Scientist: An arginine stands out at this site, projecting from a helix among leucines. The target is a FeoA-like domain from a Clostridium ferrous iron transporter protein, and the binder is a nanobody, numbered sequentially along its chain.

The target sequence is: MTIYNMKVGQTGTVRDIIGDPRLAKRLKALGCVKGTQVKIKLVAPLGDPILISFRGFDLAIRKNDAKNIYLNV

The starting nanobody is: QVQLVESGGGLVQAGGSLRLSCAASGRTSSIDGVGWFRQAPGKEREIVGAIIWSTGYTYYADSVRGRVTISRDYAQNTVYLQMNSLKPEDTAVYYCAAYEYGVVLSKGADKFADYWGQGTQVTVSS

The two are predicted to dock like this:
Amino acid sequence: MTIYNMKVGQTGTVRDIIGDPRLAKRLKALGCVKGTQVKIKLVAPLGDPILISFRGFDLAIRKNDAKNIYLNV
Amino acid sequence: QVQLVESGGGLVQAGGSLRLSCAASGRTSSIDGVGWFRQAPGKEREIVGAIIWSTGYTYYADSVRGRVTISRDYAQNTVYLQMNSLKPEDTAVYYCAAYEYGVVLSKGADKFADYWGQGTQVTVSS
């Protein structure tokens, strides 16, 4: 299940990040790696951006990036 | 490479209004969003709010909610911070910053911004 397909309040753990390696690098710098717990805090009306939280950070990501982040729910 | 230049700072009386500008130039197509930050004397730099560049979606810190508006002019690659009902506690150096690949909206957000402006001083007198 990707972050894009999740609802506000759902949580999951990072399984895989695909596509642009620069997204994976940014997430790793924030401590978001395989096994990190992520919560969906807010989904904007058009599904872009999506606000997620992990390890005390809040991050707004674009919907196209949310489609590339896979969680175990 | 992105360059950011703030303008519009100055001295204003409490209750007044001020509009700051952040002009972006260079390779701006890679920017996911722009954040406004402020740093008061003796305090850590804090997020004021942010805008997602392509969608216009905005986020505001609780301390300024209801008193500020962030907007953009996509044709001029400029982001604005409109501040109303200014208080002496709003006195700070204000910075704009740009993010590639995700906009951090929590404490420490400034540590993950990719590009920074030079800052503009806002002073609110009582």
């Amino acid at each position: 299940m990707t972050i894009y397909n999740m609802k506000v309040g759902q949580t999951g753990t990072v399984r895989d990040i695909i596509g642009d390696p620069r997204l994976a690098k940014r997430l790793k710098a924030l401590g978001c790696v395989k096994g990190t717990q992520v919560k969906i805090k807010l989904v904007a009306p058009l599904g872009d951006p999506i606000l997620i939280s992990f390890r005390g950070f809040d991050l707004a990501i674009r919907k196209n990036d949310a489609k590339n982040i896979y969680l175990n729910v | 490479q992105v360059q950011l230049v703030e303008s519009g700072g100055g001295l204003v009386q409490a209750g007044g209004s001020l509009r700051l500008s952040c002009a972006a130039s260079g390779r701006t197509s890679s920017i996911d969003g722009v954040g406004w930050f402020r740093q008061a004397p003796g305090k850590e730099r804090e997020i004021v709010g942010a805008i997602i560049w392509s969608t216009g979606y905005t986020y505001y810190a609780d301390s300024v909610r209801g008193r500020v508006t962030i907007s953009r002019d996509y044709a001029q690659n400029t982001v604005y911070l409109q501040m109303n009902s200014l208080k002496p506690e709003d006195t700070a150096v204000y910075y704009c910053a740009a993010y590639e690949y995700g906009v951090v909206l929590s404490k420490g957000a400034d540590k993950f911004a990719d590009y920074w402006g030079q800052g503009t001083q806002v002073t609110v007198s009582s």

How do they meet?

Colleague: The structures and binding changes here are all computed, and none is confirmed by experiment. That arginine, target R26, forms a salt bridge with binder D114. CDR3 also pairs its backbone with the target strand at D58 and A60. CDR2 rests against the target around P49, and CDR1 approaches target R62.

Scientist: What does G108D do in CDR3?

Colleague: It gives a better predicted binder. The glycine has no lasting contact, whereas aspartate lies against target F57. Binder K107 also gains contact with target G56 and F57, and binder F112 with target A29. Replacing a flexible glycine may help the loop settle. This becomes the best design so far.

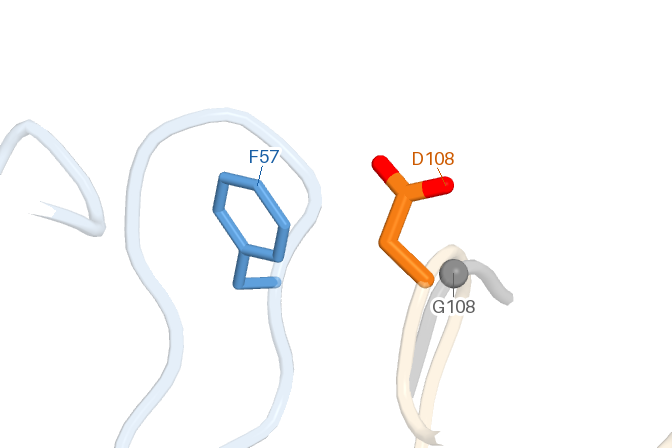
G108D beside target F57, with the old side chain gray, the new one orange and target residues blue. The close-ups each come from a single predicted structure, whose polar contacts are dashed; the description keeps to bonds found in a majority of the models.

Scientist: And F112R, further along that loop?

Colleague: Predicted binding is reduced, so F112 stays. Both residues hydrogen-bond to target R26 through their backbone and touch L30, but arginine loses A29. A charged side chain is probably a poorer match than an aromatic ring for this nonpolar stretch of helix.

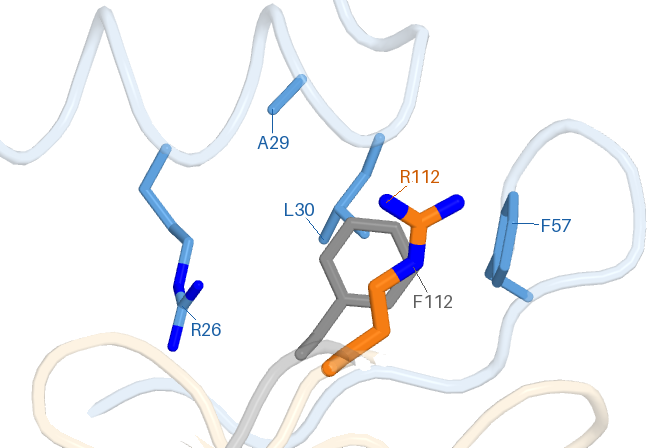
F112R with target R26, A29, L30 and F57.

Scientist: What about D32N in CDR1?

Colleague: That is computed to be unfavorable and is dropped. Aspartate sits against target R62, though close to the similarly charged D65. Asparagine removes that repulsion and hydrogen-bonds to R62, but this may not make up for losing a negative charge beside the arginine.

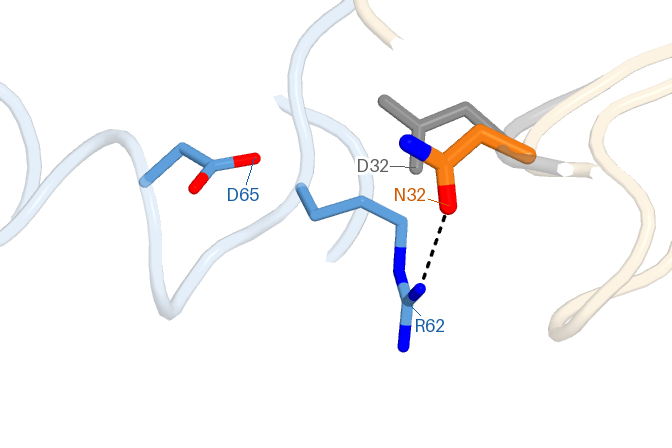
D32N near target R62 and D65.

Scientist: How does D108E compare with the best design so far?

Colleague: Predicted binding is essentially unchanged. Glutamate rests against target F57 just as aspartate does, with the same charge, and its extra methylene finds no new partner. D108 remains.

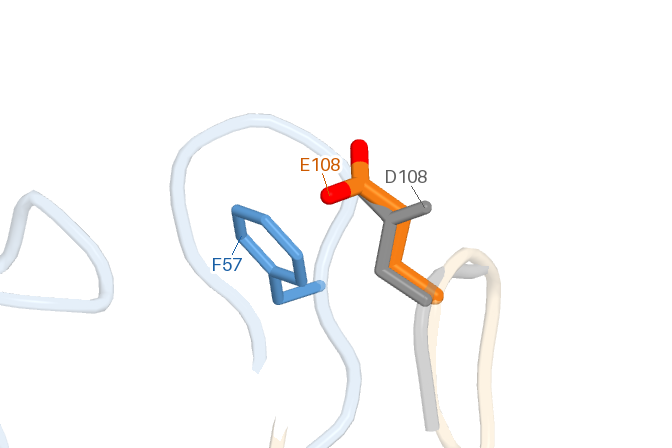
D108E next to target F57.

Scientist: What happens with L105F in CDR3?

Colleague: Predicted affinity decreases, and leucine is kept. Phenylalanine preserves the backbone bond to target D58 and the contact with L51, and it also reaches A60. However, binder K107 loses touch with target F57. The bulkier ring may shift the loop enough to cost more than it adds.

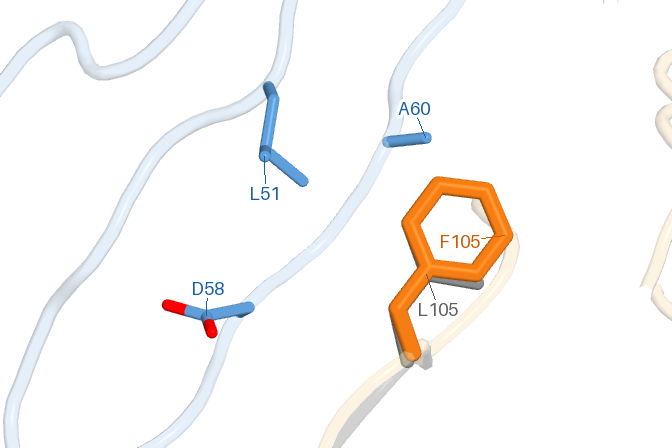
L105F with target L51, D58 and A60.

Scientist: And Y57L in CDR2?

Colleague: This variant is a poorer predicted binder, so it is set aside. Tyrosine spreads across target L42, A44 and P49, while leucine reaches only P49. Leucine is hydrophobic too, but it seems to leave too much of that nonpolar patch uncovered.

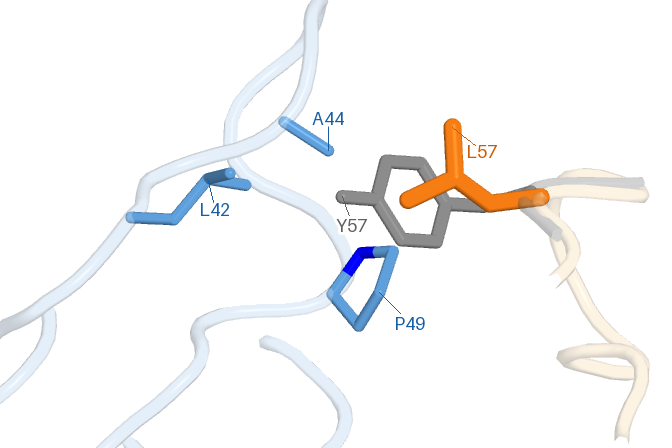
Y57L facing target L42, A44 and P49.

Scientist: What comes of S106R in CDR3?

Colleague: Predicted affinity stays about level, and serine is retained. Serine lies against target F57 and D58 and hydrogen-bonds to the D58 backbone. Arginine instead bonds to the G56 backbone and forms a salt bridge with D58, but it gives up F57 and brings positive charge near target K41. The gains and losses plausibly cancel.

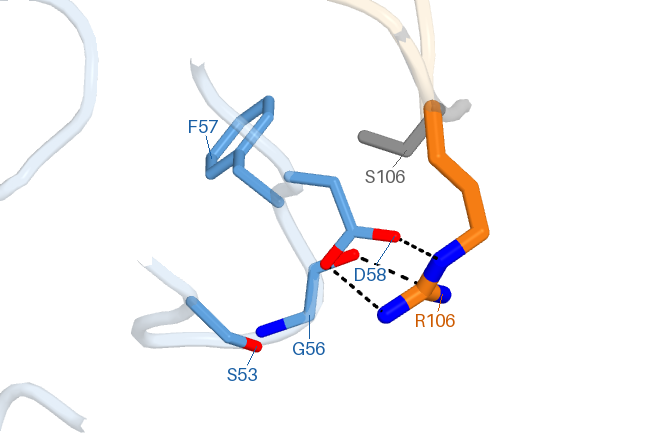
S106R with target S53, G56, F57 and D58.

Scientist: And S106M at the same position?

Colleague: Predicted binding is sharply reduced, so serine stays. Methionine only grazes target D58 and makes no hydrogen bond to the strand. Binder Y101 also loses its bond to target R22, and binder K107 its contact with target G56. Since arginine is tolerated, size alone is an unlikely cause. The position seems to need a side chain that can bond to the target backbone.

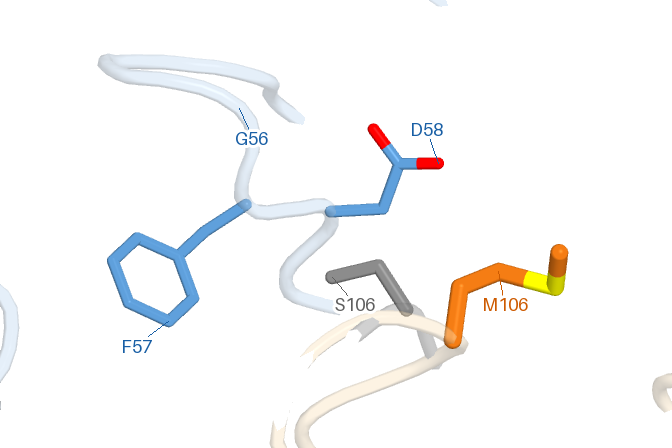
S106M alongside target G56, F57 and D58.

Scientist: Back in CDR1, what does D32R do?

Colleague: It is computed to be strongly unfavorable and is not kept. The new arginine still touches target R62, but positive now faces positive where there was an acid. That repulsion likely outweighs any relief from removing the negative charge near target D65.

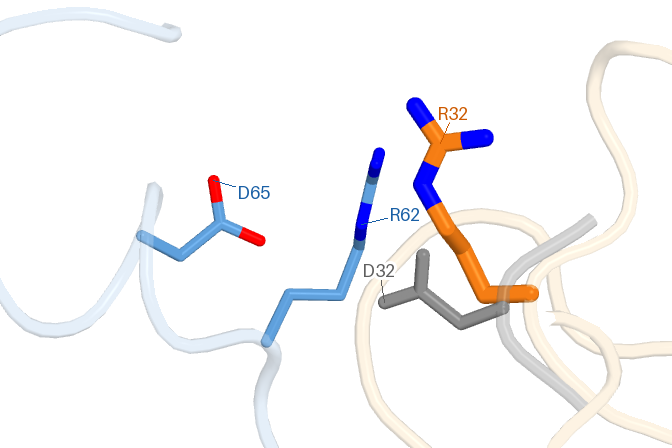
D32R near target R62 and D65.

Scientist: How does G102M fare in CDR3?

Colleague: There is little change in predicted binding, and glycine remains. Glycine merely brushes target L59, A60 and I61, while methionine extends between helix and strand to meet R26, L27, L59 and I61. Nearby, binder Y101 trades its hydrogen bond to target R22 for one to D65, and binder V104 loses target L30. Those rearrangements may offset the added packing.

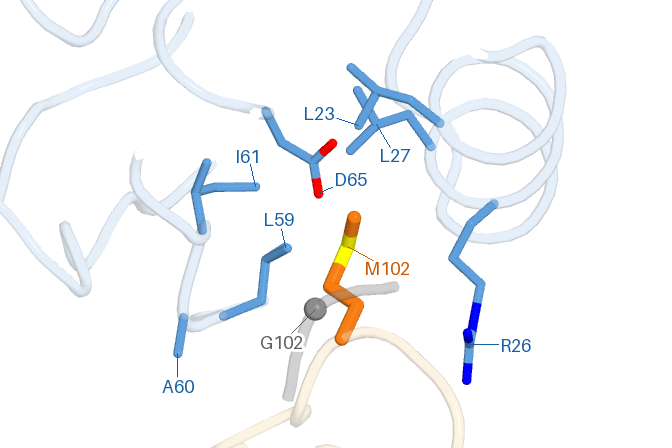
G102M among target L23, R26, L27, L59 and I61.

Scientist: What about K107G in the same loop?

Colleague: Predicted affinity falls, so lysine stays. Lysine lies along target G56 and F57, whereas glycine hardly reaches F57. Binder S106 loses F57 as well, although binder L105 gains target D58. The lysine's hydrocarbon stem probably helps cover the ring, and glycine may also loosen the loop.

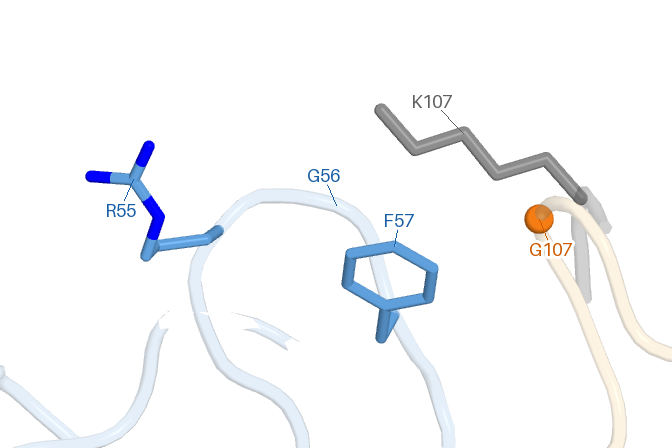
K107G with target R55, G56 and F57.

Scientist: And Y57I in CDR2?

Colleague: It is about as good a predicted binder as the best design so far, which keeps its tyrosine. Isoleucine loses target L42 but holds A44 and P49, and binder Y59 gains contact with target A60. Those A44 and A60 contacts may be why it fares better than leucine. An aromatic ring appears dispensable here.

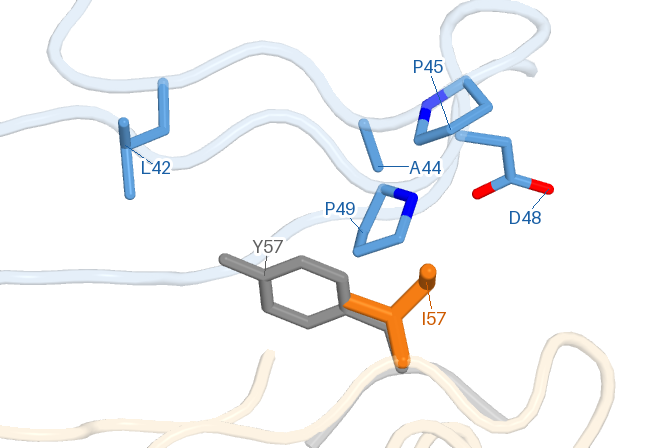
Y57I facing target L42, A44 and P49.

Scientist: What does D32Y give in CDR1?

Colleague: Predicted binding is improved, and this variant becomes the best design so far. Aspartate touches only target R62 and sits near the acidic D65. Tyrosine fits against D48, I61 and R62, hydrogen-bonding to D48 and to the backbone of I61 and R62. Binder S54 loses its bond to target R62, while the binder E100 backbone gains one. A neutral ring with a hydroxyl seems to suit this mixed surface by supplying both packing and hydrogen bonds.

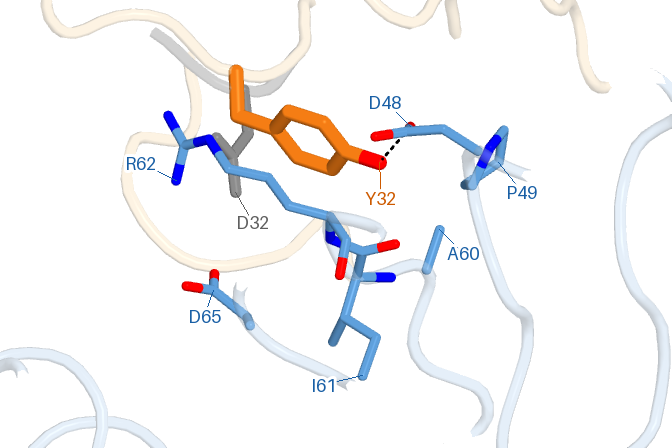
D32Y with target D48, I61, R62 and D65.

Scientist: And G102Y in CDR3?

Colleague: Predicted affinity increases greatly, making this the best design so far. Where glycine just skims the strand, tyrosine nestles among target L23, R26, L27, L30, L59 and I61 and hydrogen-bonds to the R26 backbone. Binder T55 gains a bond to the target D48 backbone, and binder Y101 gains target L23 and R62, though binder F112 loses target R26 and A29. Compared with methionine, the ring reaches more of this hydrophobic pocket and adds a polar anchor, which may explain the difference.

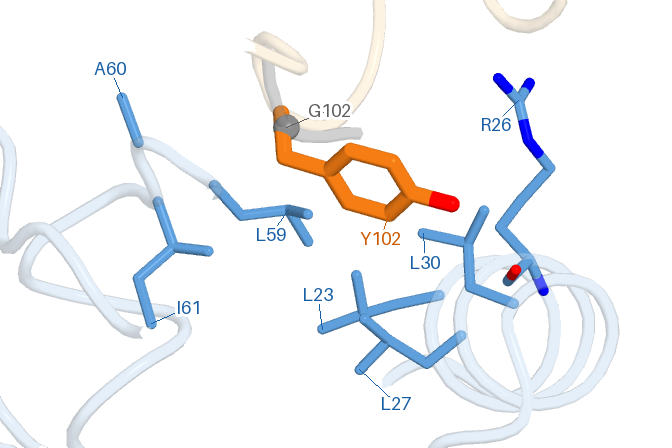
G102Y among target L23, R26, L27, L30, L59 and I61.

Scientist: What does V104I do, just along the loop?

Colleague: Predicted binding is much the same, so valine is kept. Valine touches target L59, and the slightly larger isoleucine reaches L30 too. With binder Y102 and F112 already against L30, there may be little left to gain by covering it.

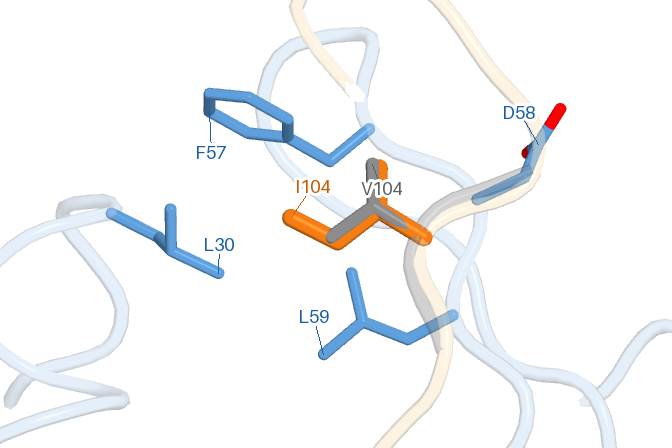
V104I with target L30, F57, D58 and L59.

Scientist: What happens with Y32D on this background?

Colleague: It makes a far poorer predicted binder, and tyrosine stays. Aspartate forms a salt bridge with target R62, and binder S54 regains its bond there. But the ring's contacts with target D48 and I61 vanish, and the repulsion from D65 returns. Binder T55, E100 and Y101 also lose hydrogen bonds to the target, suggesting that tyrosine helps position the neighboring loops.

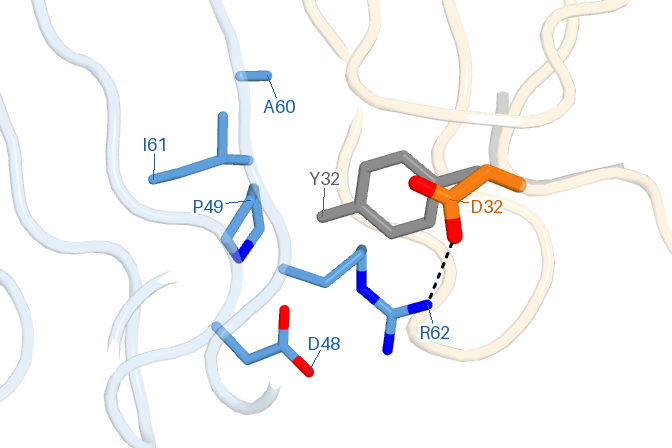
Y32D with target D48, I61 and R62.

Scientist: And Y32K?

Colleague: Predicted affinity drops steeply, so it is not adopted. Lysine makes only glancing contact with target R62 and D65 and replaces none of the tyrosine's hydrogen bonds. Binder T55, E100 and Y101 again lose theirs, and the bonds regained by binder S54 and F112 do not appear to compensate. As with arginine, positive charge beside target R62 may add to the cost.

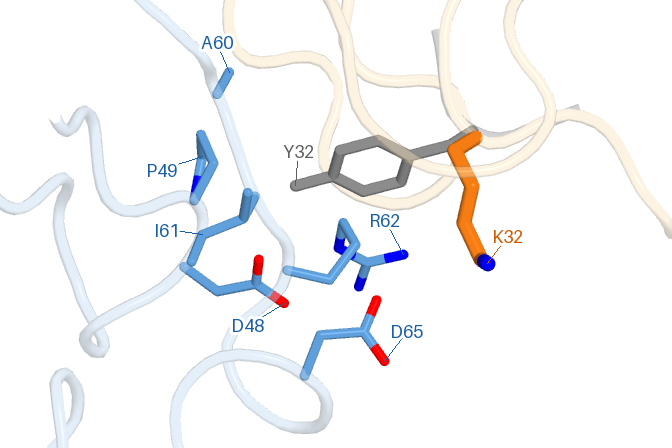
Y32K near target D48, I61, R62 and D65.

Scientist: How about Y101L in CDR3?

Colleague: Predicted binding hardly moves, and tyrosine is retained. Leucine still lies against target R22 and R26 and keeps the backbone bond to R62. It loses target L23, and binder T55 loses its bond to target D48, at little apparent cost. Covering the arginines' hydrocarbon stems may be most of what this side chain does.

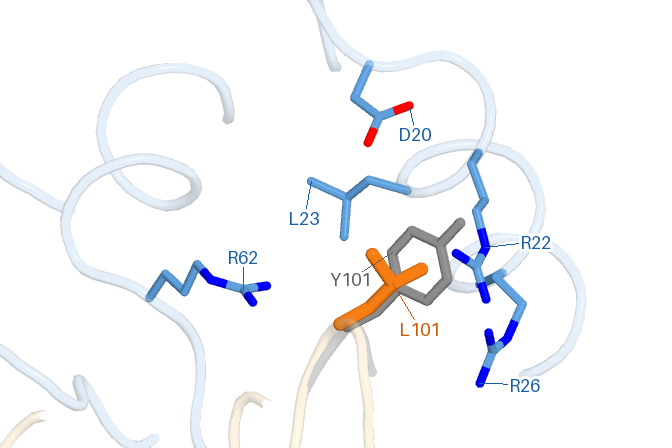
Y101L with target R22, L23, R26 and R62.

Scientist: Which design comes out best overall?

Colleague: The one carrying G108D, D32Y and G102Y. It is a far better predicted binder than the starting nanobody, and its interface is modelled with confidence.

Its sequence is: QVQLVESGGGLVQAGGSLRLSCAASGRTSSIYGVGWFRQAPGKEREIVGAIIWSTGYTYYADSVRGRVTISRDYAQNTVYLQMNSLKPEDTAVYYCAAYEYYVVLSKDADKFADYWGQGTQVTVSS

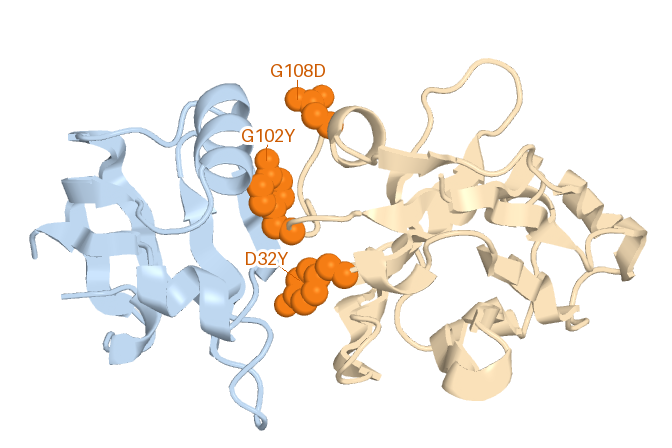
The final complex, with the target pale blue, the binder pale orange and side chains that differ from the start as orange spheres.

Scientist: So what does this target want from a binder?

Colleague: The predictions favor tyrosine at binder position 102, filling the hydrophobic pocket between helix and strand and bonding to the target R26 backbone. They also favor tyrosine at 32, spanning target D48, I61 and R62. Between the chains, binder V103 and L105 pair their backbones with target A60 and D58, and binder D114 keeps its salt bridge to target R26.

Around that core, the predictions prefer a hydrogen-bonding side chain at binder position 106, leucine at 105, phenylalanine at 112, and tyrosine or isoleucine at 57. An acid at 108 and lysine at 107 do better than glycine, although neither holds a steady contact in the final model. Positions 101 and 104 tolerate the hydrophobic alternatives tried.

The substitutions to avoid, by these predictions, are those that put charge at 32 or arginine at 112, a bulky ring at 105, methionine at 106, or leucine at 57.